# Side-chain replacements in a nanobody directed at CsbD

The target was the general stress protein CsbD from a Gammaproteobacteria bacterium, possibly a single domain of the full protein. The binder was a nanobody of 126 residues. All structures and binding outcomes described here were predicted by computation, and none came from an experiment.

Target sequence: MSSHPLTVSDWFRLKAYIQQDLAGVTEADLASCDGQREKLVTKLQEIYGITADEAEGAVAYYEQRIAMWYRSRLTGSASLKSRH

Starting nanobody: EVQLQASGGGLVQAGGSLRLSCAASGRTSSIDYMAWFRQAPGKEREFVTAIRLSDGSTSYTDSVKGRFTISRDNAKNTVYLEMNSLKPEDTAVYYCATIGLEYLGSSRYAIIIEYWGQGTQVTVSS

In silico complex, binder last:
């Protein structure tokens, strides 16, 4: 699915985004996923009662935020002179 | 904007039944799911059940399966929670909530819990 495999660091960021955004997801819920994407999709379905496609799409949203975070480290924050 | 009015809580003996209701008013056309959450003293709020308003499909947390039933009346924008075979561990404040999803393109969604009701107390005595 993702061309960017989840590392331990990516899982940590993904958890942080989810905990910030989604009040219904506990730390125990996230721990039970053991860092596995498929378990997280299933967990969101269970927690929110949404479809598999919707849960998949929610995980994809957080994966995109991680990818954008990496891009901002390489281009956005280092390019101060491009703003002037 | 959506307002949620939950009602039907009370005191009941173990093994008893209660029926909660949650009526939504305001701009209800964008609601995808209506759900019940609960929070027991000293515990985090937890998901109980949800119903998708478009097709009536339902989901339940494991501890209430077979005992609780969510249903809807779309004409009244109201959902109901029939709680049977109640146990002391079901004691909590029960919150009605809306769950909306925002489609972001490329098969991505944002999950938003948009509005919360004021909660209704359910107390199950042994």
């Amino acid at each position: 699915m993702s061309s960017h495999p989840l590392t331990v660091s990516d899982w940590f960021r993904l958890k942080a985004y989810i905990q910030q955004d989604l009040a219904g997801v506990t730390e125990a819920d996230l721990a039970s996923c053991d860092g596995q994407r498929e378990k997280l999709v299933t967990k969101l379905q269970e927690i929110y009662g949404i479809t598999a496609d919707e849960a998949e799409g929610a995980v994809a949203y957080y994966e995109q935020r991680i990818a954008m975070w990496y891009r901002s480290r390489l281009t956005g924050s280092a390019s101060l002179k491009s703003r002037h | 904007e959506v307002q949620l009015q939950a009602s039907g809580g009370g005191l009941v003996q173990a093994g008893g039944s209660l029926r909660l209701s949650c009526a939504a008013s305001g701009r209800t056309s964008s609601i995808d799911y209506m759900a019940w959450f609960r929070q027991a003293p000293g515990k985090e709020r937890e998901f109980v059940t949800a119903i998708r308003l478009s097709d009536g499909s339902t989901s339940y947390t494991d501890s209430v399966k077979g005992r609780f039933t969510i249903s809807r009346d779309n004409a009244k924008n109201t959902v109901y929670l029939e709680m049977n075979s109640l146990k002391p561990e079901d004691t909590a404040v029960y919150y009605c909530a809306t769950i909306g999803l925002e489609y972001l393109g490329s098969s991505r969604y944002a999950i938003i819990i948009e509005y919360w009701g004021q909660g209704t107390q359910v107390t199950v005595s042994s």

The site on the target included the helical residues E27, Q45 to Y48, D53, E54, G57, A58, A60, Y61 and Q64, together with the loop segments L22 to T26 and G49 to T51. The nanobody, numbered sequentially and not by an antibody scheme, met it mainly through CDR3, with contributions from CDR1, CDR2 and the framework. In each round, replacements were made in the baseline, the best nanobody up to that point, and the variant was compared with it.

## The CDRs around target E54 and Y61

Round 1 introduced Y33→T/R52→Y, and according to the prediction the variant bound worse than the baseline. Y33 in CDR1 had rested against target G49, I50 and E54, hydrogen-bonding to E54 and the T51 backbone, while R52 in CDR2 had formed a salt bridge with E54. The variant could not be placed reliably. Disturbing both partners of that carboxylate at once may have been costly.

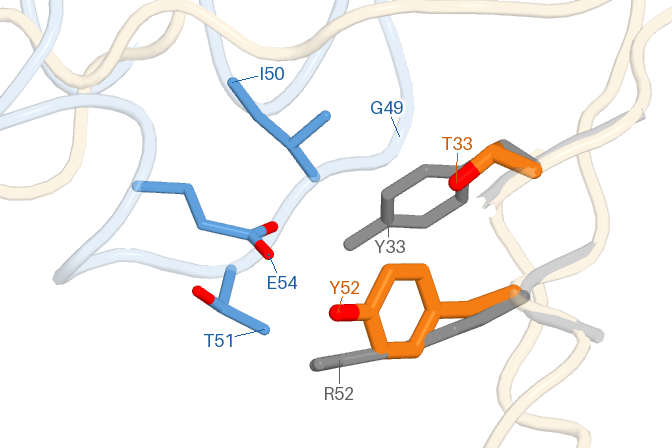
Y33→T/R52→Y is overlaid on the earlier design's pose near target G49, I50, T51 and E54, with old side chains gray, new ones orange and target residues blue. Each close-up shows one of several predicted models, with close polar atoms joined by dashes; a bond that most other predictions lack is treated as absent in the text.

With R52→Y/R108→K in place in round 2, predicted binding stayed about level. Tyrosine gave up the salt bridge with target E54. In CDR3, lysine still lay against target A60 and Q64, but lacked the arginine's contact with Y61 and hydrogen bond to Q64. These interactions seemed dispensable here, which cast suspicion on Y33→T in round 1 without proving it responsible.

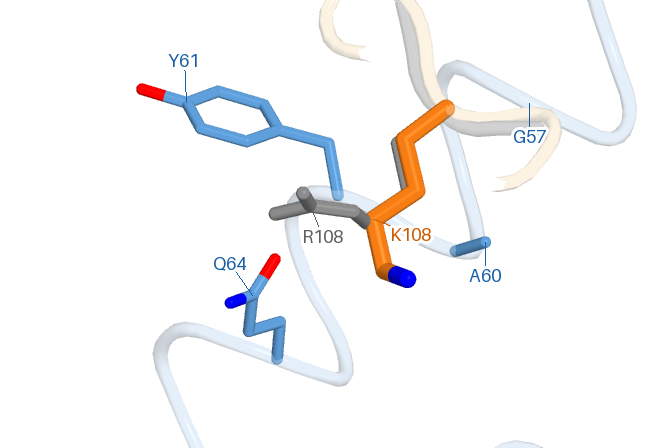
R108→K is shown with target G57, A60, Y61 and Q64.

When S107→R/I111→F was introduced into CDR3 in round 3, predicted binding declined. S107 had only grazed target G57 and A60, whereas I111 had nestled against target L22, Y48 and A58. No dependable pose emerged. A rigid ring may have fitted that hydrophobic patch poorly, although the new arginine could also have contributed.

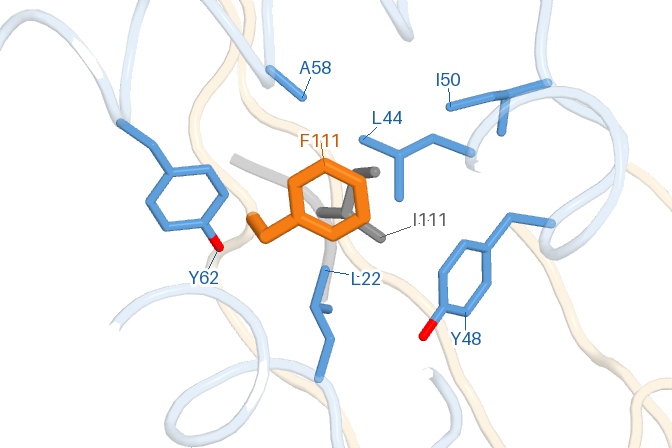
I111→F is shown among target L22, L44, Y48, I50, A58 and Y62.

The round 4 variant, D32→S/A110→L, was predicted to bind better and became the baseline. CDR1 position 32 made no consistent target contact with either side chain. In CDR3, leucine reached the ring of target Y61, which alanine had not. Added hydrophobic contact was a plausible cause, but removing a negative charge near an acidic site might also have helped.

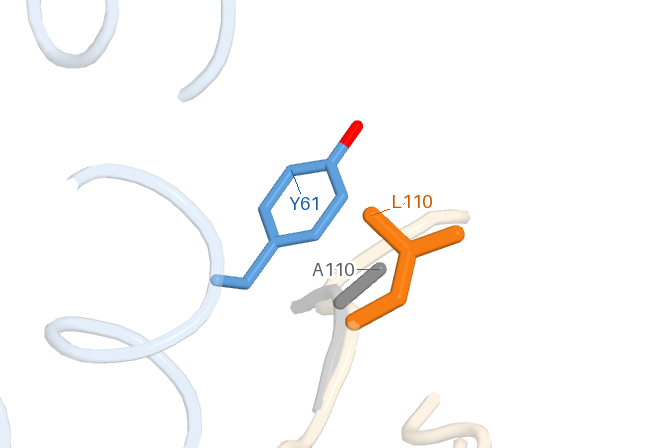
A110→L is shown beside target Y61.

With R52→L/L104→H in round 5, computed binding was essentially unchanged, and the baseline was kept. R52 now only brushed target T51 and E54, and leucine made no lasting contact. Histidine at CDR3 position 104 still leaned on target Y61. The pose shifted, with binder Y109 gaining contacts at target A60, Y61 and Q64 while binder Y33 and R108 lost some, perhaps an even exchange.

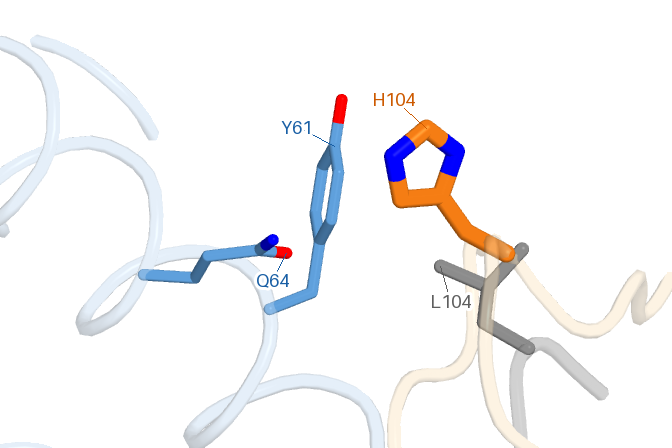
L104→H is shown with target Y61 and Q64.

When Y33→W/L110→H was introduced in round 6, predicted binding declined sharply. Y33 had contacted target I50 and hydrogen-bonded to E54, and L110 had lain against target Y61. The variant had no credible placement. Tryptophan may have been too bulky, or histidine unsuited to the leucine's place, and the pair could not distinguish these possibilities.

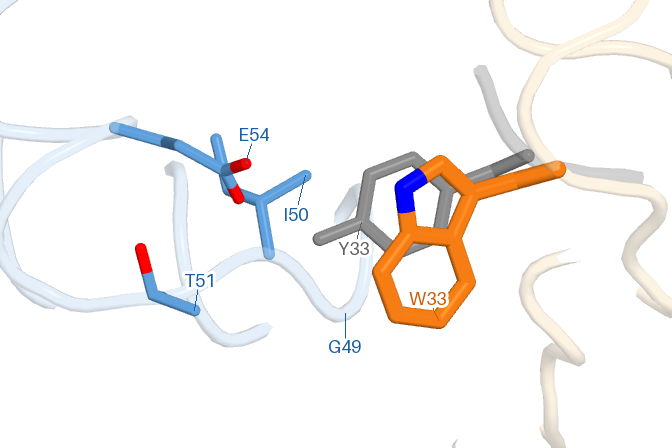
Y33→W is shown near target G49, I50, T51 and E54.

According to the prediction, the round 7 variant, S107→F/Y109→F, bound much as the baseline did and did not displace it. Phenylalanine at 107 skimmed target G57 and A60, as serine had. At CDR3 position 109, it preserved the contacts with target E54 and G57, including a backbone-to-backbone hydrogen bond with G57. The tyrosine hydroxyl therefore appeared unnecessary.

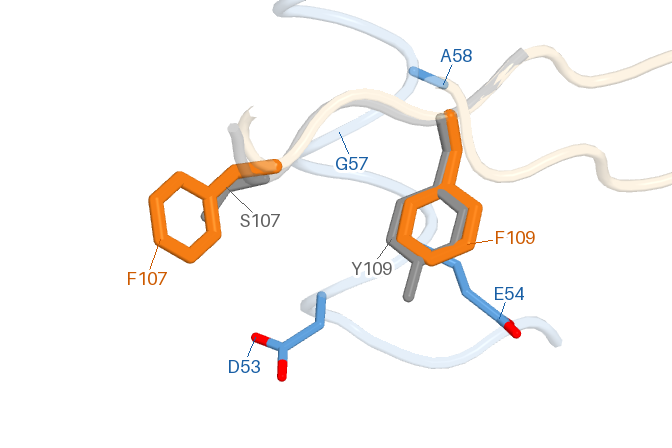
S107→F/Y109→F is shown with target D53, E54, G57 and A58.

## CDR3 and the target loop around A23

With E114→V alone in round 8, predicted binding fell. This CDR3 glutamate had touched target L22 and hydrogen-bonded to both the A23 backbone and Y48. Valine, short and unable to accept hydrogen bonds through its side chain, kept none of these contacts. The position apparently benefited from reach and polarity together.

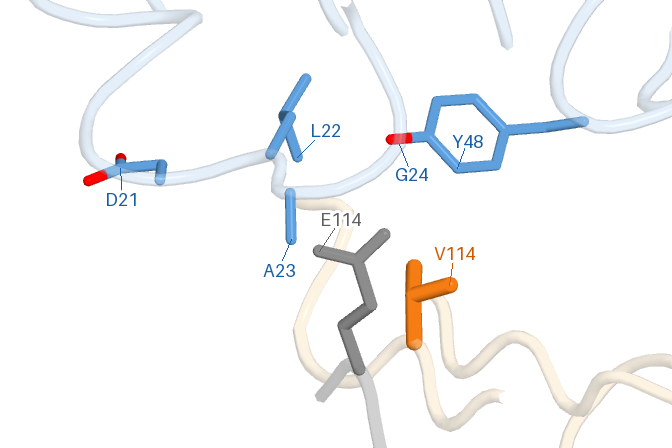
E114→V is shown with target D21, L22, A23, G24 and Y48.

When G100→N/E102→Y was introduced in round 9, predicted binding improved, and both replacements were carried forward. Neither CDR3 position held a target contact before or after, so any effect was probably indirect, through loop shape or reduced negative charge. Elsewhere, binder F37 met target G24, binder E44 hydrogen-bonded to the target E27 backbone, and binder I113 reached target L22. Binder Y33 no longer lay against target E54, nor binder F47 against target G49.

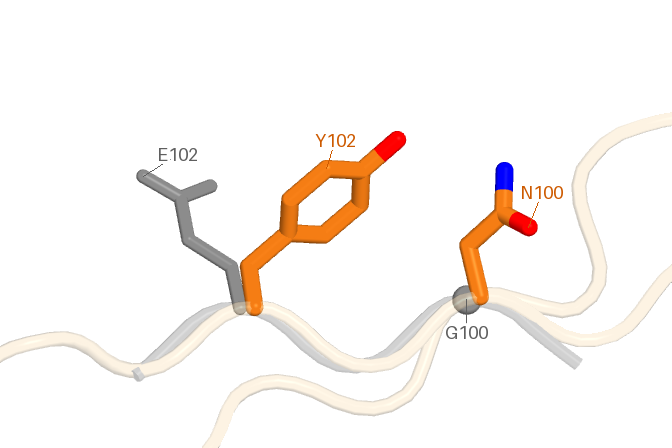
G100→N/E102→Y is shown with no target residue near enough to be drawn.

## The target's G49 loop and adjoining helices

The round 10 variant, S59→Y/L104→I, was predicted to bind worse. Tyrosine at CDR2 position 59 kept the serine's hydrogen bond to the target G49 backbone and added contact with that residue, while isoleucine still touched target Y61. Binder Y33 gained a hydrogen bond to the same G49 backbone, and binder F47 lost target Y48. These small exchanges did not clearly explain the decline.

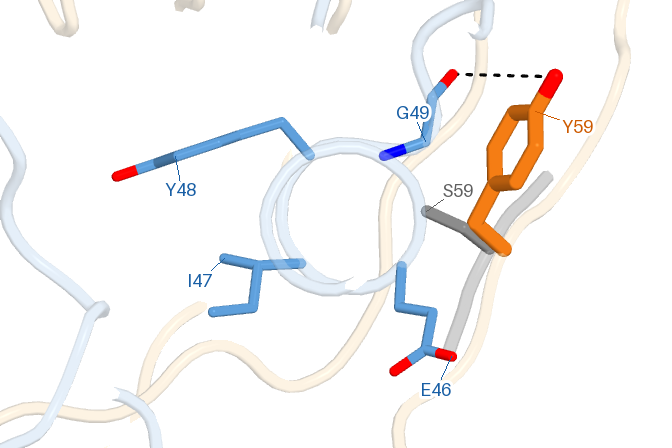
S59→Y is shown with target E46, I47, Y48 and G49.

With S107→Y/L110→G in round 11, predicted binding stayed about level, leaving the baseline in place. Tyrosine lost the serine's faint contact with the target. Glycine surrendered the leucine's contact with target Y61 but formed a backbone hydrogen bond with target G57. The pose shifted, drawing binder L104 off target Y61 and bringing binder Y109 against target A60. Leucine at 110 thus seemed to be only one way of engaging this helix.

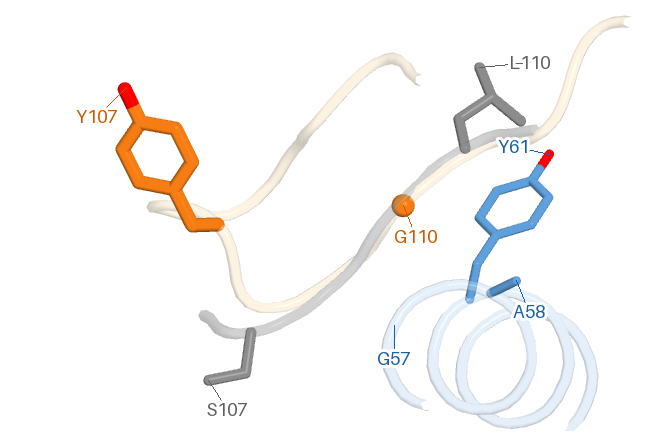
S107→Y/L110→G is shown with target G57, A58 and Y61.

When Y33→N was introduced in round 12, predicted binding held steady, and the baseline was retained. The tyrosine's contact with target I50 and hydrogen bond to E54 gave way to hydrogen bonds with the target backbone at Y48 and G49. Binder R52 regained its salt bridge with target E54, and binder S59 bonded to the target E46 backbone, while framework F37 and F47 lost target Y48. Gains and losses apparently balanced.

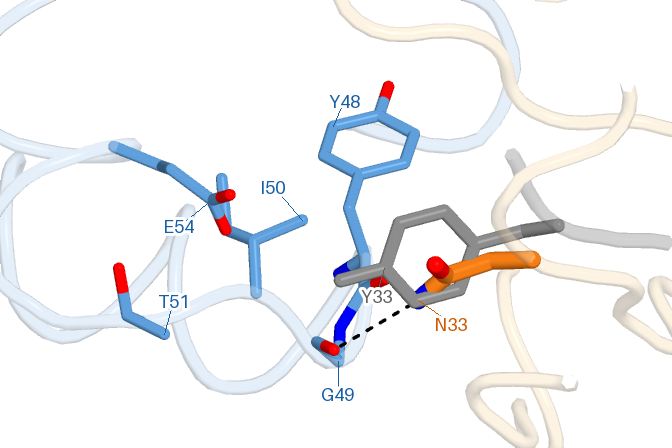
Y33→N is shown with target Y48, G49, I50, T51 and E54.

According to the prediction, the round 13 variant, I99→V/R108→Y, bound worse. I99 in CDR3 had pressed against target Y48, which the shorter valine scarcely reached, and binder F37 also lost that ring. Tyrosine at 108 reproduced the arginine's contacts with target A60, Y61 and Q64, including the hydrogen bond. Poorer coverage of Y48 was the likelier cause, although neither replacement was tested alone.

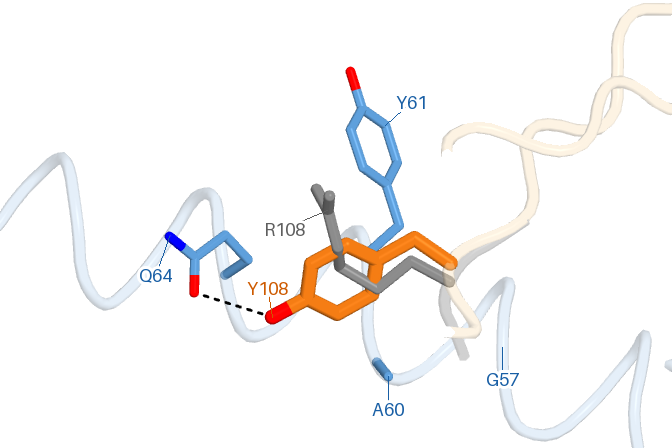
R108→Y is shown with target G57, A60, Y61 and Q64.

With S59→T/I111→A in round 14, predicted binding fell steeply. S59 had hydrogen-bonded to the target G49 backbone, and I111 had sat against target L22 and A58. The variant's position on the target was left uncertain. Threonine retains a hydroxyl, whereas alanine removes most of a hydrophobic side chain, so a cavity at 111 was a reasonable but unproven explanation.

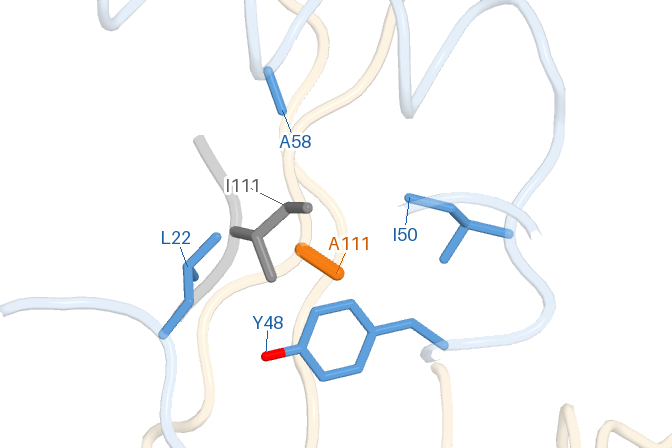
I111→A is overlaid on the earlier design's pose among target L22, Y48, I50 and A58.

When Y33→I was introduced in round 15, predicted binding improved, giving a new baseline. Isoleucine gave up the hydrogen bond to target E54 and only lightly touched target Y48 and I50. Binder R52 formed its salt bridge with target E54, and binder S59 bonded to the target E46 backbone. Both bonds had also appeared with asparagine, without a net gain, so they were not the whole explanation. A compact nonpolar side chain may have suited these hydrophobic neighbors better.

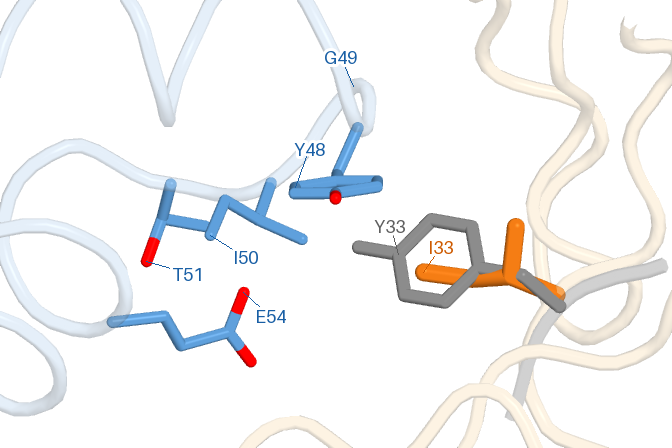
Y33→I is shown with target Y48, G49, I50, T51 and E54.

## CDR3 and CDR2 beside target I50

The round 16 variant, L101→F, was predicted to bind far worse. This CDR3 leucine had lain against both target I50 and E54. Phenylalanine kept only I50, and binder I111 lost its contact with target Y48. The larger, flatter side chain probably disturbed a close fit shared with neighboring residues.

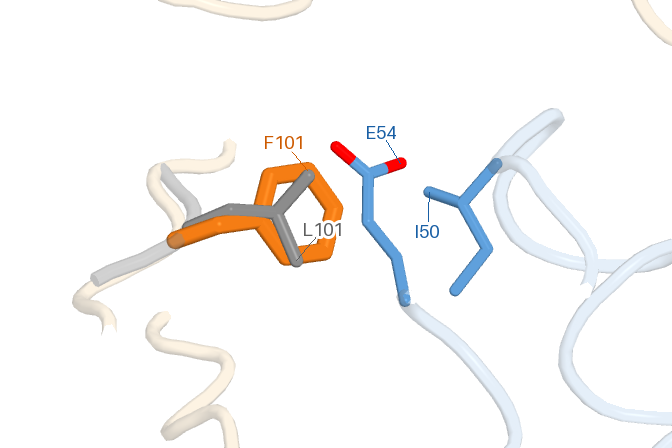
L101→F is shown with target I50 and E54.

With S59→Y alone in round 17, predicted binding fell. The serine's hydrogen bond to the target E46 backbone was exchanged for contact with target G49. Tyrosine had also accompanied a decline in round 10, when it kept a backbone hydrogen bond, so its bulk may have been the common difficulty.

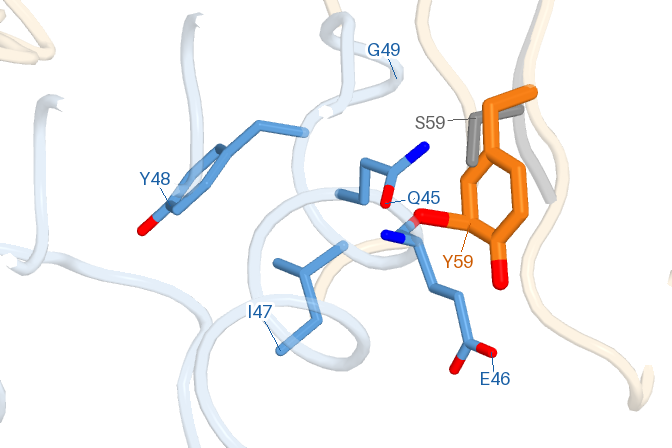
S59→Y is shown with target Q45, E46, I47, Y48 and G49.

When L101→F/L110→M was introduced in round 18, predicted binding declined sharply. Phenylalanine again lost target E54, and binder I111 again left target Y48. Methionine maintained the contact with target Y61, while binder S59 moved its backbone partner from target E46 to G49. Since L101→F alone had produced a similarly large drop, it was probably the main cause.

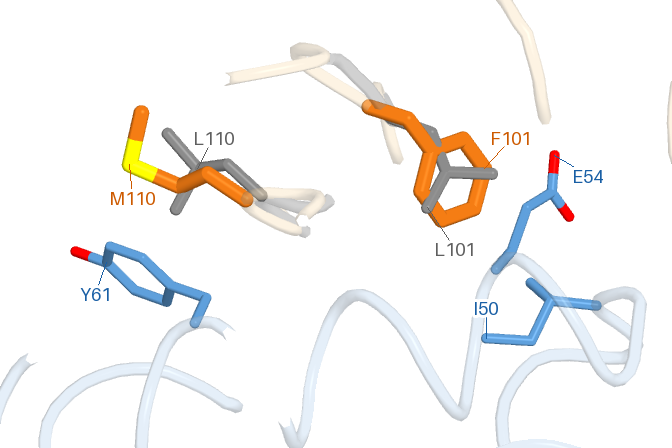
L101→F/L110→M is shown with target I50, E54 and Y61.

According to the prediction, the round 19 variant, L101→R, bound far worse. Arginine might in principle have paired with target E54, but no trustworthy pose was obtained. Together with the phenylalanine result, this suggested that the space beside target I50 and E54 called for leucine's size and nonpolar character.

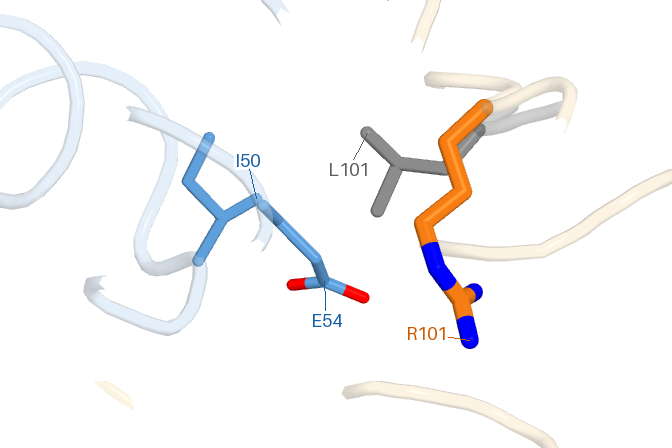
L101→R is shown with target I50 and E54.

## What the target asked of a binder

The best design was the round 15 baseline, carrying D32→S/Y33→I/G100→N/E102→Y/A110→L. It was predicted to bind far better than the starting nanobody, although its modelled interface was only moderately certain.

Final nanobody: EVQLQASGGGLVQAGGSLRLSCAASGRTSSISIMAWFRQAPGKEREFVTAIRLSDGSTSYTDSVKGRFTISRDNAKNTVYLEMNSLKPEDTAVYYCATINLYYLGSSRYLIIIEYWGQGTQVTVSS

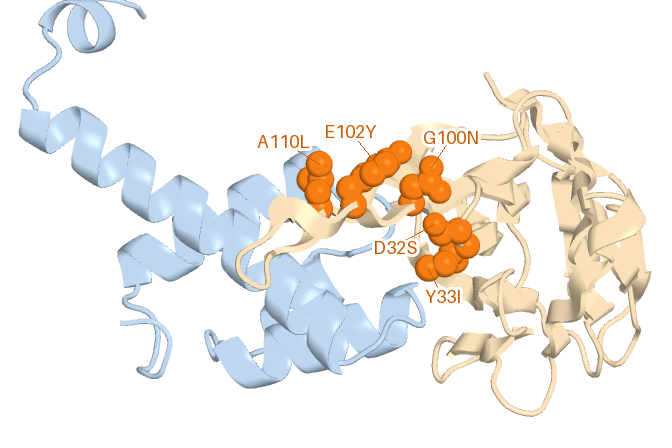
The whole final complex is shown with the target pale blue, the binder pale orange and side chains that differ from the start as orange spheres.

The predictions favored closely fitted aliphatic side chains in CDR3: L101 against target I50 and E54, I111 against target L22, Y48 and A58, and I99 against target Y48. The evidence was strongest for L101, since the other two were changed only in pairs. Framework F37, E44, F47 and W116, with CDR3 I113, extended the interface over the target's L22 to E27 segment and its I47 and Y48.

Around this core, the predictions favored isoleucine at binder position 33 and a small hydrogen-bonding serine at 59. Glutamate was preferred to valine at 114, although it was not among the final model's main contacts. Binder L104, R108, Y109 and L110 covered the target helix from E54 to Q64 and tolerated some variation, as did binder R52 opposite target E54.

The clearest choices to avoid were phenylalanine or arginine at 101, tyrosine at 59 and valine at 114. Paired replacements also argued, less firmly, against enlarging or trimming I111, shortening I99, and placing threonine or tryptophan at 33.